Student: The target is an ArsR family transcriptional regulator from Halodesulfovibrio: MNNLTQTFKALSDQNRLRIIVTLMEYDELCACQFTELLGIAGATVSRHLGVLHNAGLVQSRKDGRWIFYSLSNTAASCRPVLDWIREEARSCPEVKEDMARLSKILACNPEEICRKQRTGA

The starting nanobody, numbered sequentially along its chain, is: ELQLVESGGGLVQAGGSLTVSCAASGDIFNDYIMGWSRQAPGKERELVAEIGFLGGTRYADTVKGRFTISRDNAKNTLYLQMNSLKPEDTAMYYCAARRSYTRSGPTHWGQGTQVTVSG

Predicted structure:
Amino acid sequence: MNNLTQTFKALSDQNRLRIIVTLMEYDELCACQFTELLGIAGATVSRHLGVLHNAGLVQSRKDGRWIFYSLSNTAASCRPVLDWIREEARSCPEVKEDMARLSKILACNPEEICRKQRTGA
Amino acid sequence: ELQLVESGGGLVQAGGSLTVSCAASGDIFNDYIMGWSRQAPGKERELVAEIGFLGGTRYADTVKGRFTISRDNAKNTLYLQMNSLKPEDTAMYYCAARRSYTRSGPTHWGQGTQVTVSG
């Protein structure tokens, strides 16, 4: 029961749901891209990613100095819940807005985005 | 098991347009991220475009602004509209499918349709 509770607690947040939906659609993003998408502080994004990681919903990989996040390869036990979230997201106006913003974010150099966020520019 | 059959390839003059299609059967089309990859003679297969469950798209830099990927979930069909074709676009075009939860690469492929751009 504890693992199931941790999963639902991890999913019970609007920004964490937005992260999950994004990673269902695109394979991976870095924290800076999520910060740009969600419009919240980078430290808060890192905390959300940590909660999702601890619940076994996301995984990360390092590519040089970049950390990229994706849905966990071992999230098969959560598949029915993730499938339900995906179906609900199909008609969600906020998700449509997120997808439109994300196409612009992905057109930019991730290094530039991360640099601006660290410097406040 | 998901089965993918491409159609619509052919010979086209440079600057012309062509649409290729992929019919899917044997599994739930809506559960897959769909895409097109291409392979020119002597080259590695490369991703051209992908379209996700929610309509999110991505394109290779070499085709942005010229190609449009779309899907019709009611008809279980994937499309690639190719405009302003160049000889460099000559390749075998493959329909591909993957699930986002477990893999980063395609798990199902069609047999391909040939697109040849002359001039």

All structures and effects on binding here are computed, not measured.

What happens with G to D at position 52 and F to Y at position 53 of the binder?

Tutor: The predicted effect is neutral, although the binder sits differently. Originally, G52 grazes the target's E25, while F53 rests against target M24 and R86 and hydrogen-bonds through its backbone to E25 and R90. In the variant, D52 meets target C108 and N109, and Y53 lies against K104, A107 and C108. With the whole pose changed, neither replacement can be judged alone. The starting design remains the template, the design each variant is built on and compared with.

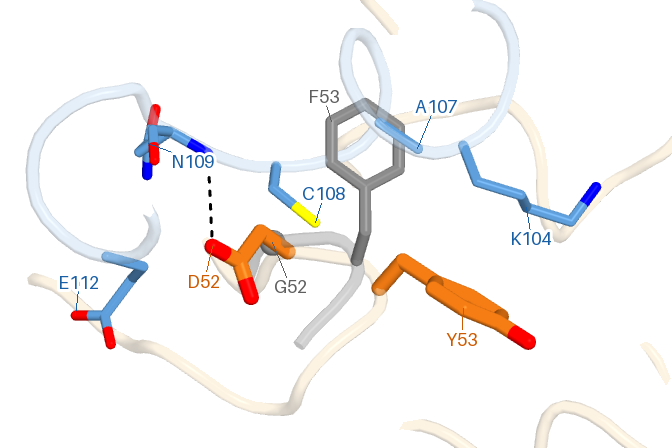
G to D at position 52 and F to Y at position 53, with the old binder laid onto the new pose, old side chains gray, new ones orange, and target K104, A107, C108 and N109 blue. In every panel, a dashed line is a polar contact in that particular model; the description keeps to bonds found in a majority of the models.

Student: What about G to A at position 56?

Tutor: The predicted effect is strongly positive, and this becomes the template. A56 keeps glycine's backbone hydrogen bond to target E25 and adds packing against E25, M99 and L102, so its methyl group probably fills a small, largely nonpolar space. Nearby, the binder's T57 gains a backbone hydrogen bond to target S103, and its R58 trades a salt bridge with target D27 for contacts with Y26.

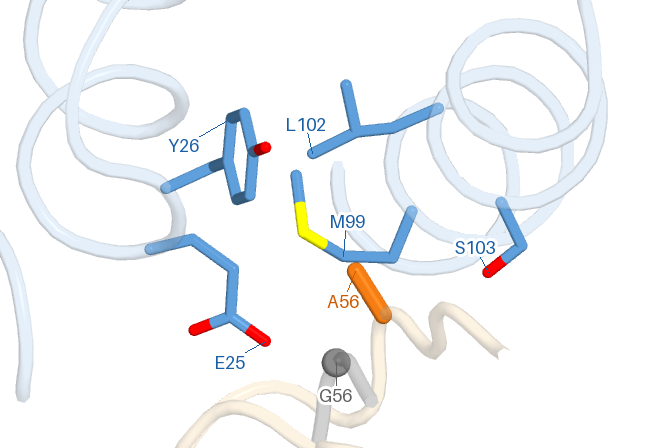
G to A at position 56, beside target E25, M99 and L102.

Student: And F to Y at position 53 by itself?

Tutor: That is neutral in the predictions, so the template stays. Tyrosine adds a hydrogen bond to target E87, and the ring lies against R86 and R90 instead of M24 and R86. The gains and losses may cancel.

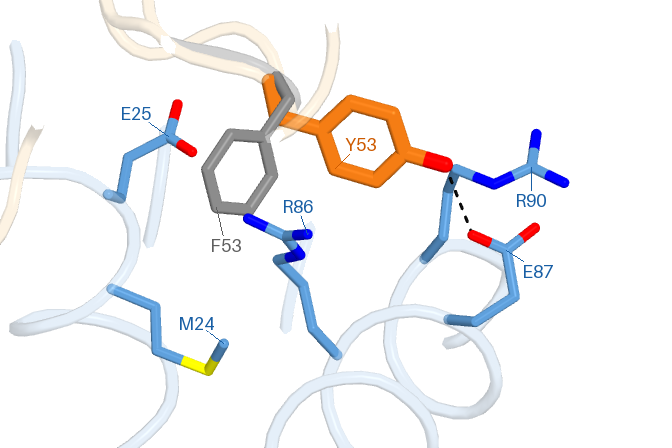
F to Y at position 53, with target M24, R86, E87 and R90.

Student: How does Y to W at position 101 fare?

Tutor: It has little predicted effect and is not kept. Both rings touch target L71 and R79. Tryptophan picks up L82 but gives up M24 and the hydrogen bond to D83, so another large aromatic appears to serve about equally well.

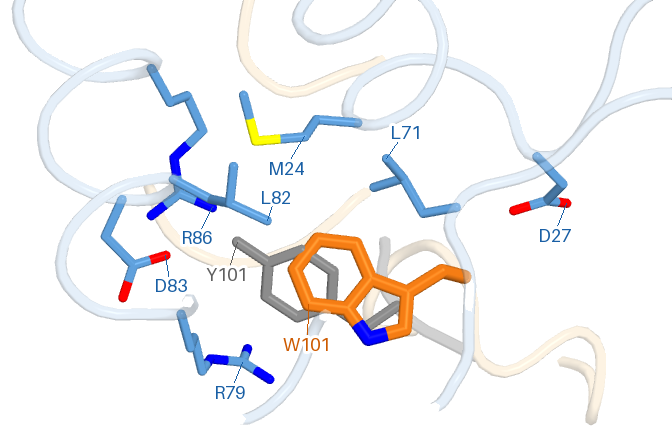
Y to W at position 101, among target L71, R79, L82 and D83.

Student: What does F to T at position 53 do?

Tutor: Its predicted effect is positive, and T53 joins the template. The ring's packing against target M24 and R86 goes, but the backbone hydrogen bonds to E25 and R90 remain, and threonine's hydroxyl adds another to E25. The smaller residue may also let others settle: binder D31 gains a salt bridge with target R90, and binder L54 now touches target R86.

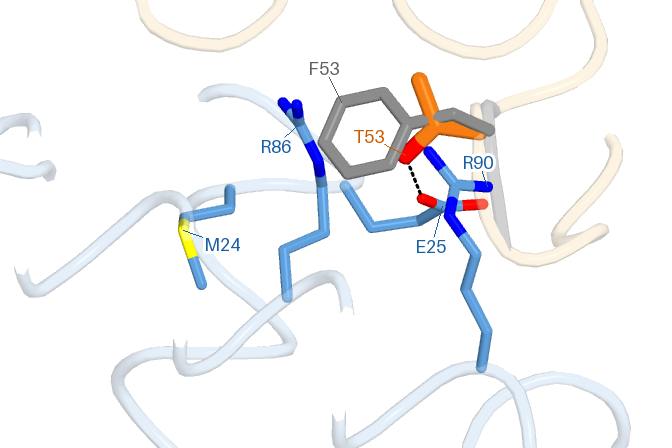
F to T at position 53, near target M24, E25, R86 and R90.

Student: Suppose we combine T to Y at position 53 with R to A at position 58?

Tutor: The pair has a negative predicted effect. Y53 hydrogen-bonds to target E87 and R90 but lacks threonine's side-chain bond to E25, and the binder's N30 and D31 lose their links to R90. A58 keeps contact with target L106 while losing Y26. This variant alone cannot divide the blame.

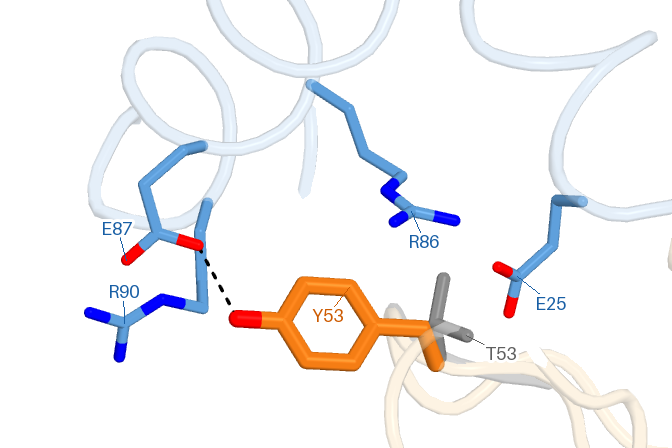
T to Y at position 53, with target E25, R86, E87 and R90.

Student: And T to Y at position 53 with S to P at position 100?

Tutor: Again the predicted effect is negative. Y53 makes the same exchange of contacts, while proline loses serine's hydrogen bond to target R86 and only brushes M24. Tyrosine is a suspect because both variants share it, though proline may contribute.

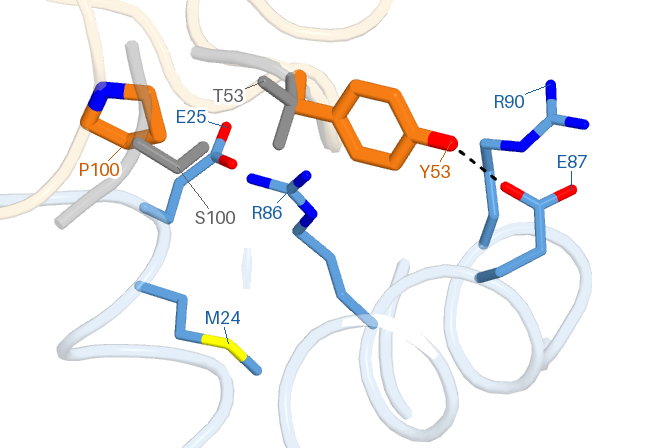
T to Y at position 53 and S to P at position 100, near target M24, E25, R86 and R90.

Student: What about L to N at position 54 with R to F at position 99?

Tutor: The predicted effect is strongly negative. L54 nestles among target E25, R86, A89, R90 and M99, whereas N54 retains only the M99 contact and the backbone bond to E25. F99 hardly reaches target R79, and R99 has no steady contact to lose. Lost nonpolar packing at position 54 is a plausible cause, but it is not isolated.

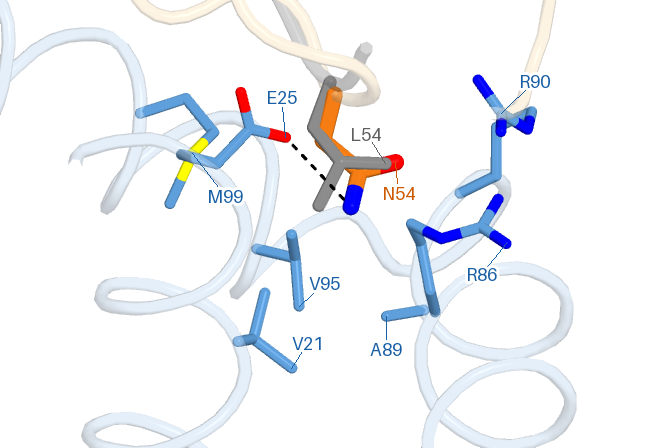
L to N at position 54, among target E25, R86, A89, R90 and M99.

Student: How do A to T at position 56 and Y to V at position 101 do together?

Tutor: They have a large negative predicted effect. T56 touches target S103 but loses M99 and the backbone bond to E25. V101 still meets target M24 and L71, yet lacks tyrosine's contacts with R79, L82 and D83. Threonine may be too bulky for its place, valine too short, or both.

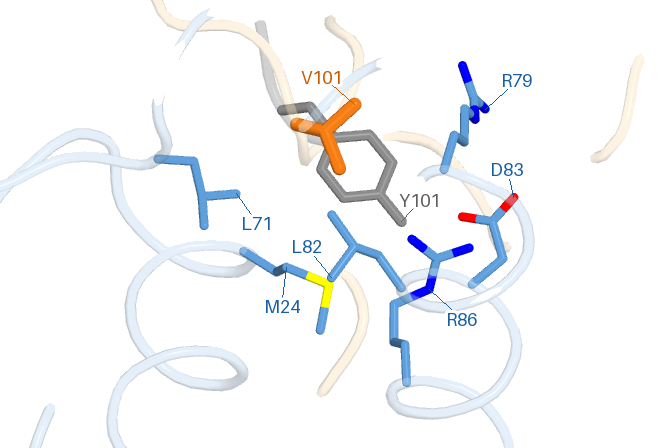
Y to V at position 101, with target M24, L71, R79, L82 and D83.

Student: What follows from D to E at position 31 and T to D at position 53?

Tutor: The predicted effect comes out negative. D31 forms salt bridges with target R86 and R90, whereas the longer E31 only skims R86. D53 gains its own salt bridge to R90 but loses threonine's side-chain bond to target E25. Where a charge sits seems to matter, though either replacement could be responsible.

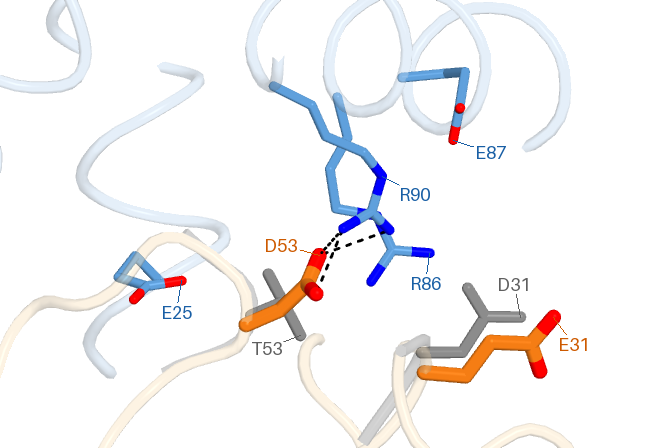
D to E at position 31 and T to D at position 53, near target E25, R86 and R90.

Student: And L to Y at position 54?

Tutor: That has a strongly negative predicted effect. Tyrosine keeps leucine's contacts, adds target V21 and V95, and hydrogen-bonds to the backbone of R86, so its own contacts do not explain the result. The binder's T57 loses a hydrogen bond to target S103, which may mean the bigger ring displaces the loop.

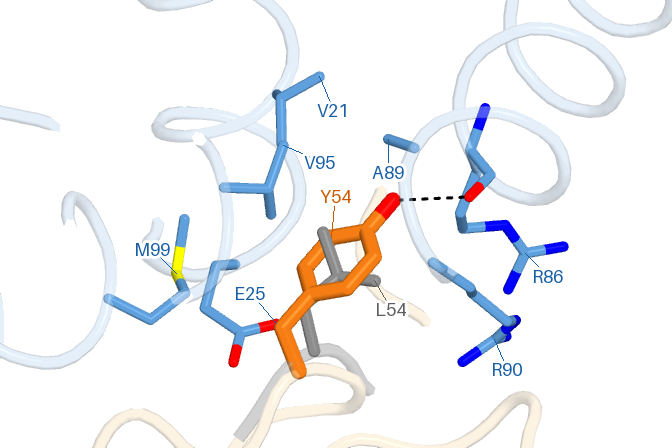
L to Y at position 54, among target V21, R86, V95 and M99.

Student: What does S to V at position 100 change?

Tutor: The predicted effect is neutral, leaving the template as it is. Valine swaps serine's hydrogen bond to target R86 for packing against M24 and R86. Elsewhere the binder's N30 gains contacts while its A56 loses those with target E25, apparently an even trade.

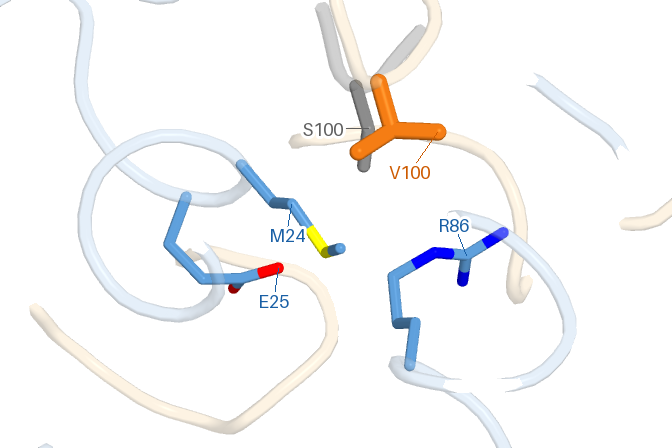
S to V at position 100, beside target M24, E25 and R86.

Student: And R to A at position 58 alone?

Tutor: This is also neutral in the predictions and is not adopted. Alanine loses the hydrogen bond and packing with target Y26 but still touches L106. The Y26 contacts therefore look dispensable, which points to Y53 as the likelier problem in their earlier pairing.

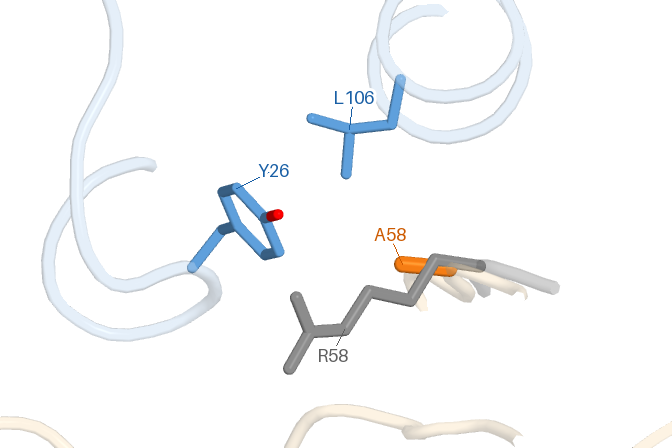
R to A at position 58, beside target Y26 and L106.

Student: What about R to N at position 99 with S to V at position 100?

Tutor: Together their predicted effect is positive, and both enter the template. V100 rests against target M24 in place of serine's bond to R86, and binder Y101 gains a hydrogen bond to the backbone of target R79. Since valine alone is neutral, the benefit seems to need N99, by itself or in combination. Neither residue at position 99 makes a steady contact, so relief of repulsion from the target's arginines is only a guess.

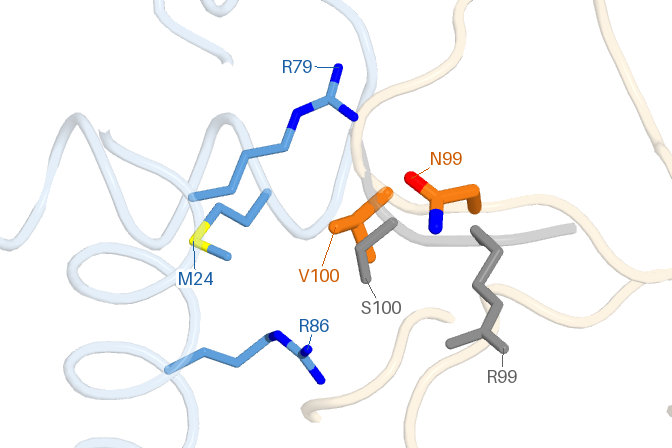
R to N at position 99 and S to V at position 100, near target M24, R79 and R86.

Student: How does L to Y at position 54 fare with R to L at position 58?

Tutor: The predicted effect is negative. Y54 again reaches target V21 and V95, and binder T57 again loses its bond to target S103. L58 preserves packing with target Y26 and L106, without arginine's hydrogen bond. This fits the earlier result for tyrosine alone.

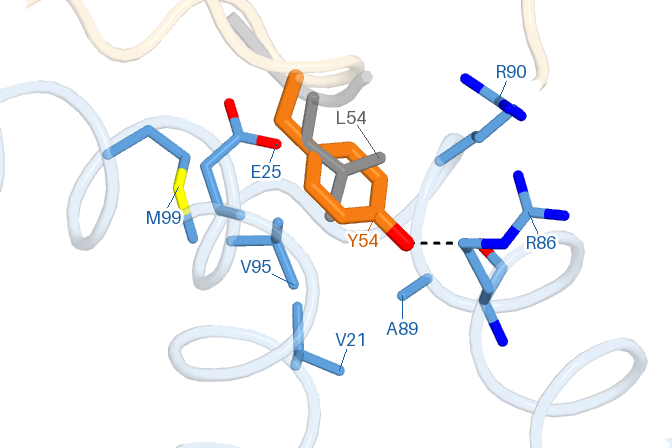
L to Y at position 54, with target V21, A89, V95 and M99.

Student: And N to D at position 30 with L to F at position 54?

Tutor: Here too the predicted effect is negative. D30 keeps the backbone bond to target R90. F54 packs much as tyrosine does, and the same bond between binder T57 and target S103 disappears. That suggests trouble from the ring's bulk even without a hydroxyl, although D30 cannot be excluded.

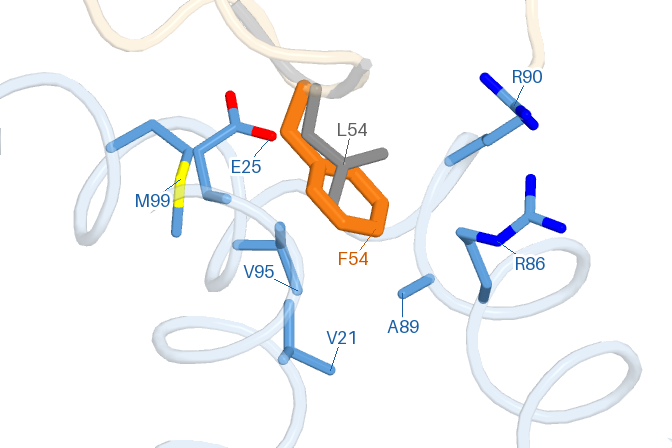
L to F at position 54, among target V21, A89, V95 and M99.

Student: What happens with Y to L at position 101?

Tutor: The replacement has a negative predicted effect. Y101 spans target M24, L71, R79, L82 and D83, with hydrogen bonds to D83 and the backbone of R79. Leucine retains only packing against R79 and is probably too small to cover this surface.

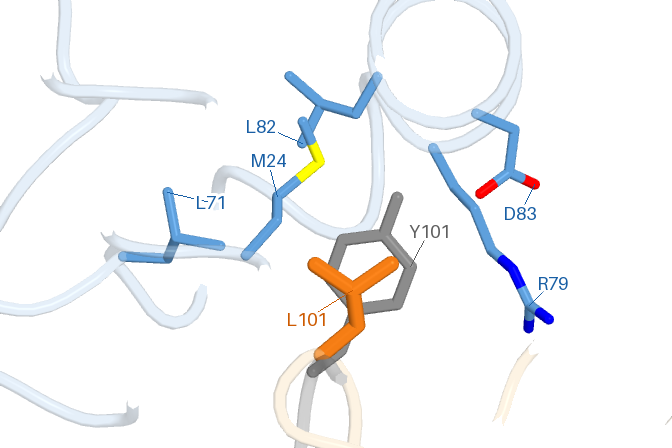
Y to L at position 101, with target M24, L71, R79, L82 and D83.

Student: Which design comes out best overall?

Tutor: The one carrying F to T at position 53, G to A at position 56, R to N at position 99 and S to V at position 100. Their combined predicted effect relative to the start is strongly positive, and the interface is modelled with confidence.

Its sequence is: ELQLVESGGGLVQAGGSLTVSCAASGDIFNDYIMGWSRQAPGKERELVAEIGTLGATRYADTVKGRFTISRDNAKNTLYLQMNSLKPEDTAMYYCAARNVYTRSGPTHWGQGTQVTVSG

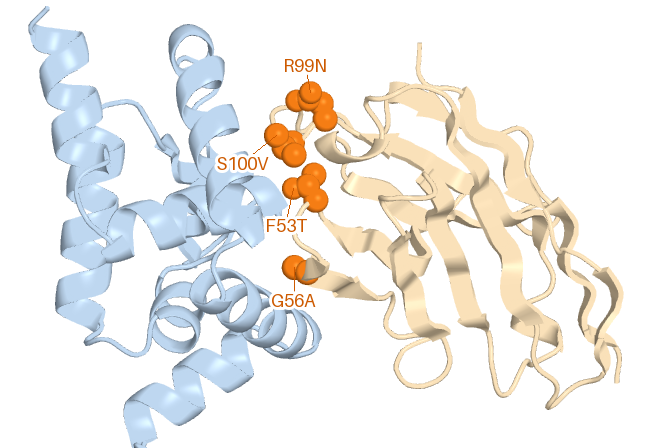
The final complex, with the target pale blue, the binder pale orange and the side chains that differ from the start as orange spheres.

Student: So what does this target want from a binder?

Tutor: The predictions favor a closely fitting CDR2 loop whose backbone hydrogen-bonds to target E25. That means a small hydroxyl-bearing threonine at position 53, leucine at 54 against target R86, R90 and M99, and alanine at 56 against target M99 and L102. In CDR3 they favor a large aromatic at 101, over target L71, R79 and L82, with asparagine and valine paired at 99 and 100. The best design also retains salt bridges from binder D31 to target R86 and from binder R98 to target D27, while position 58 tolerates alanine.

They argue against aromatic rings at 53 and especially 54, even when these add contacts, and against smaller aliphatic residues at 101. Binder E31, D53, N54, T56, F99 and P100 also warrant caution, though each appears only alongside another replacement.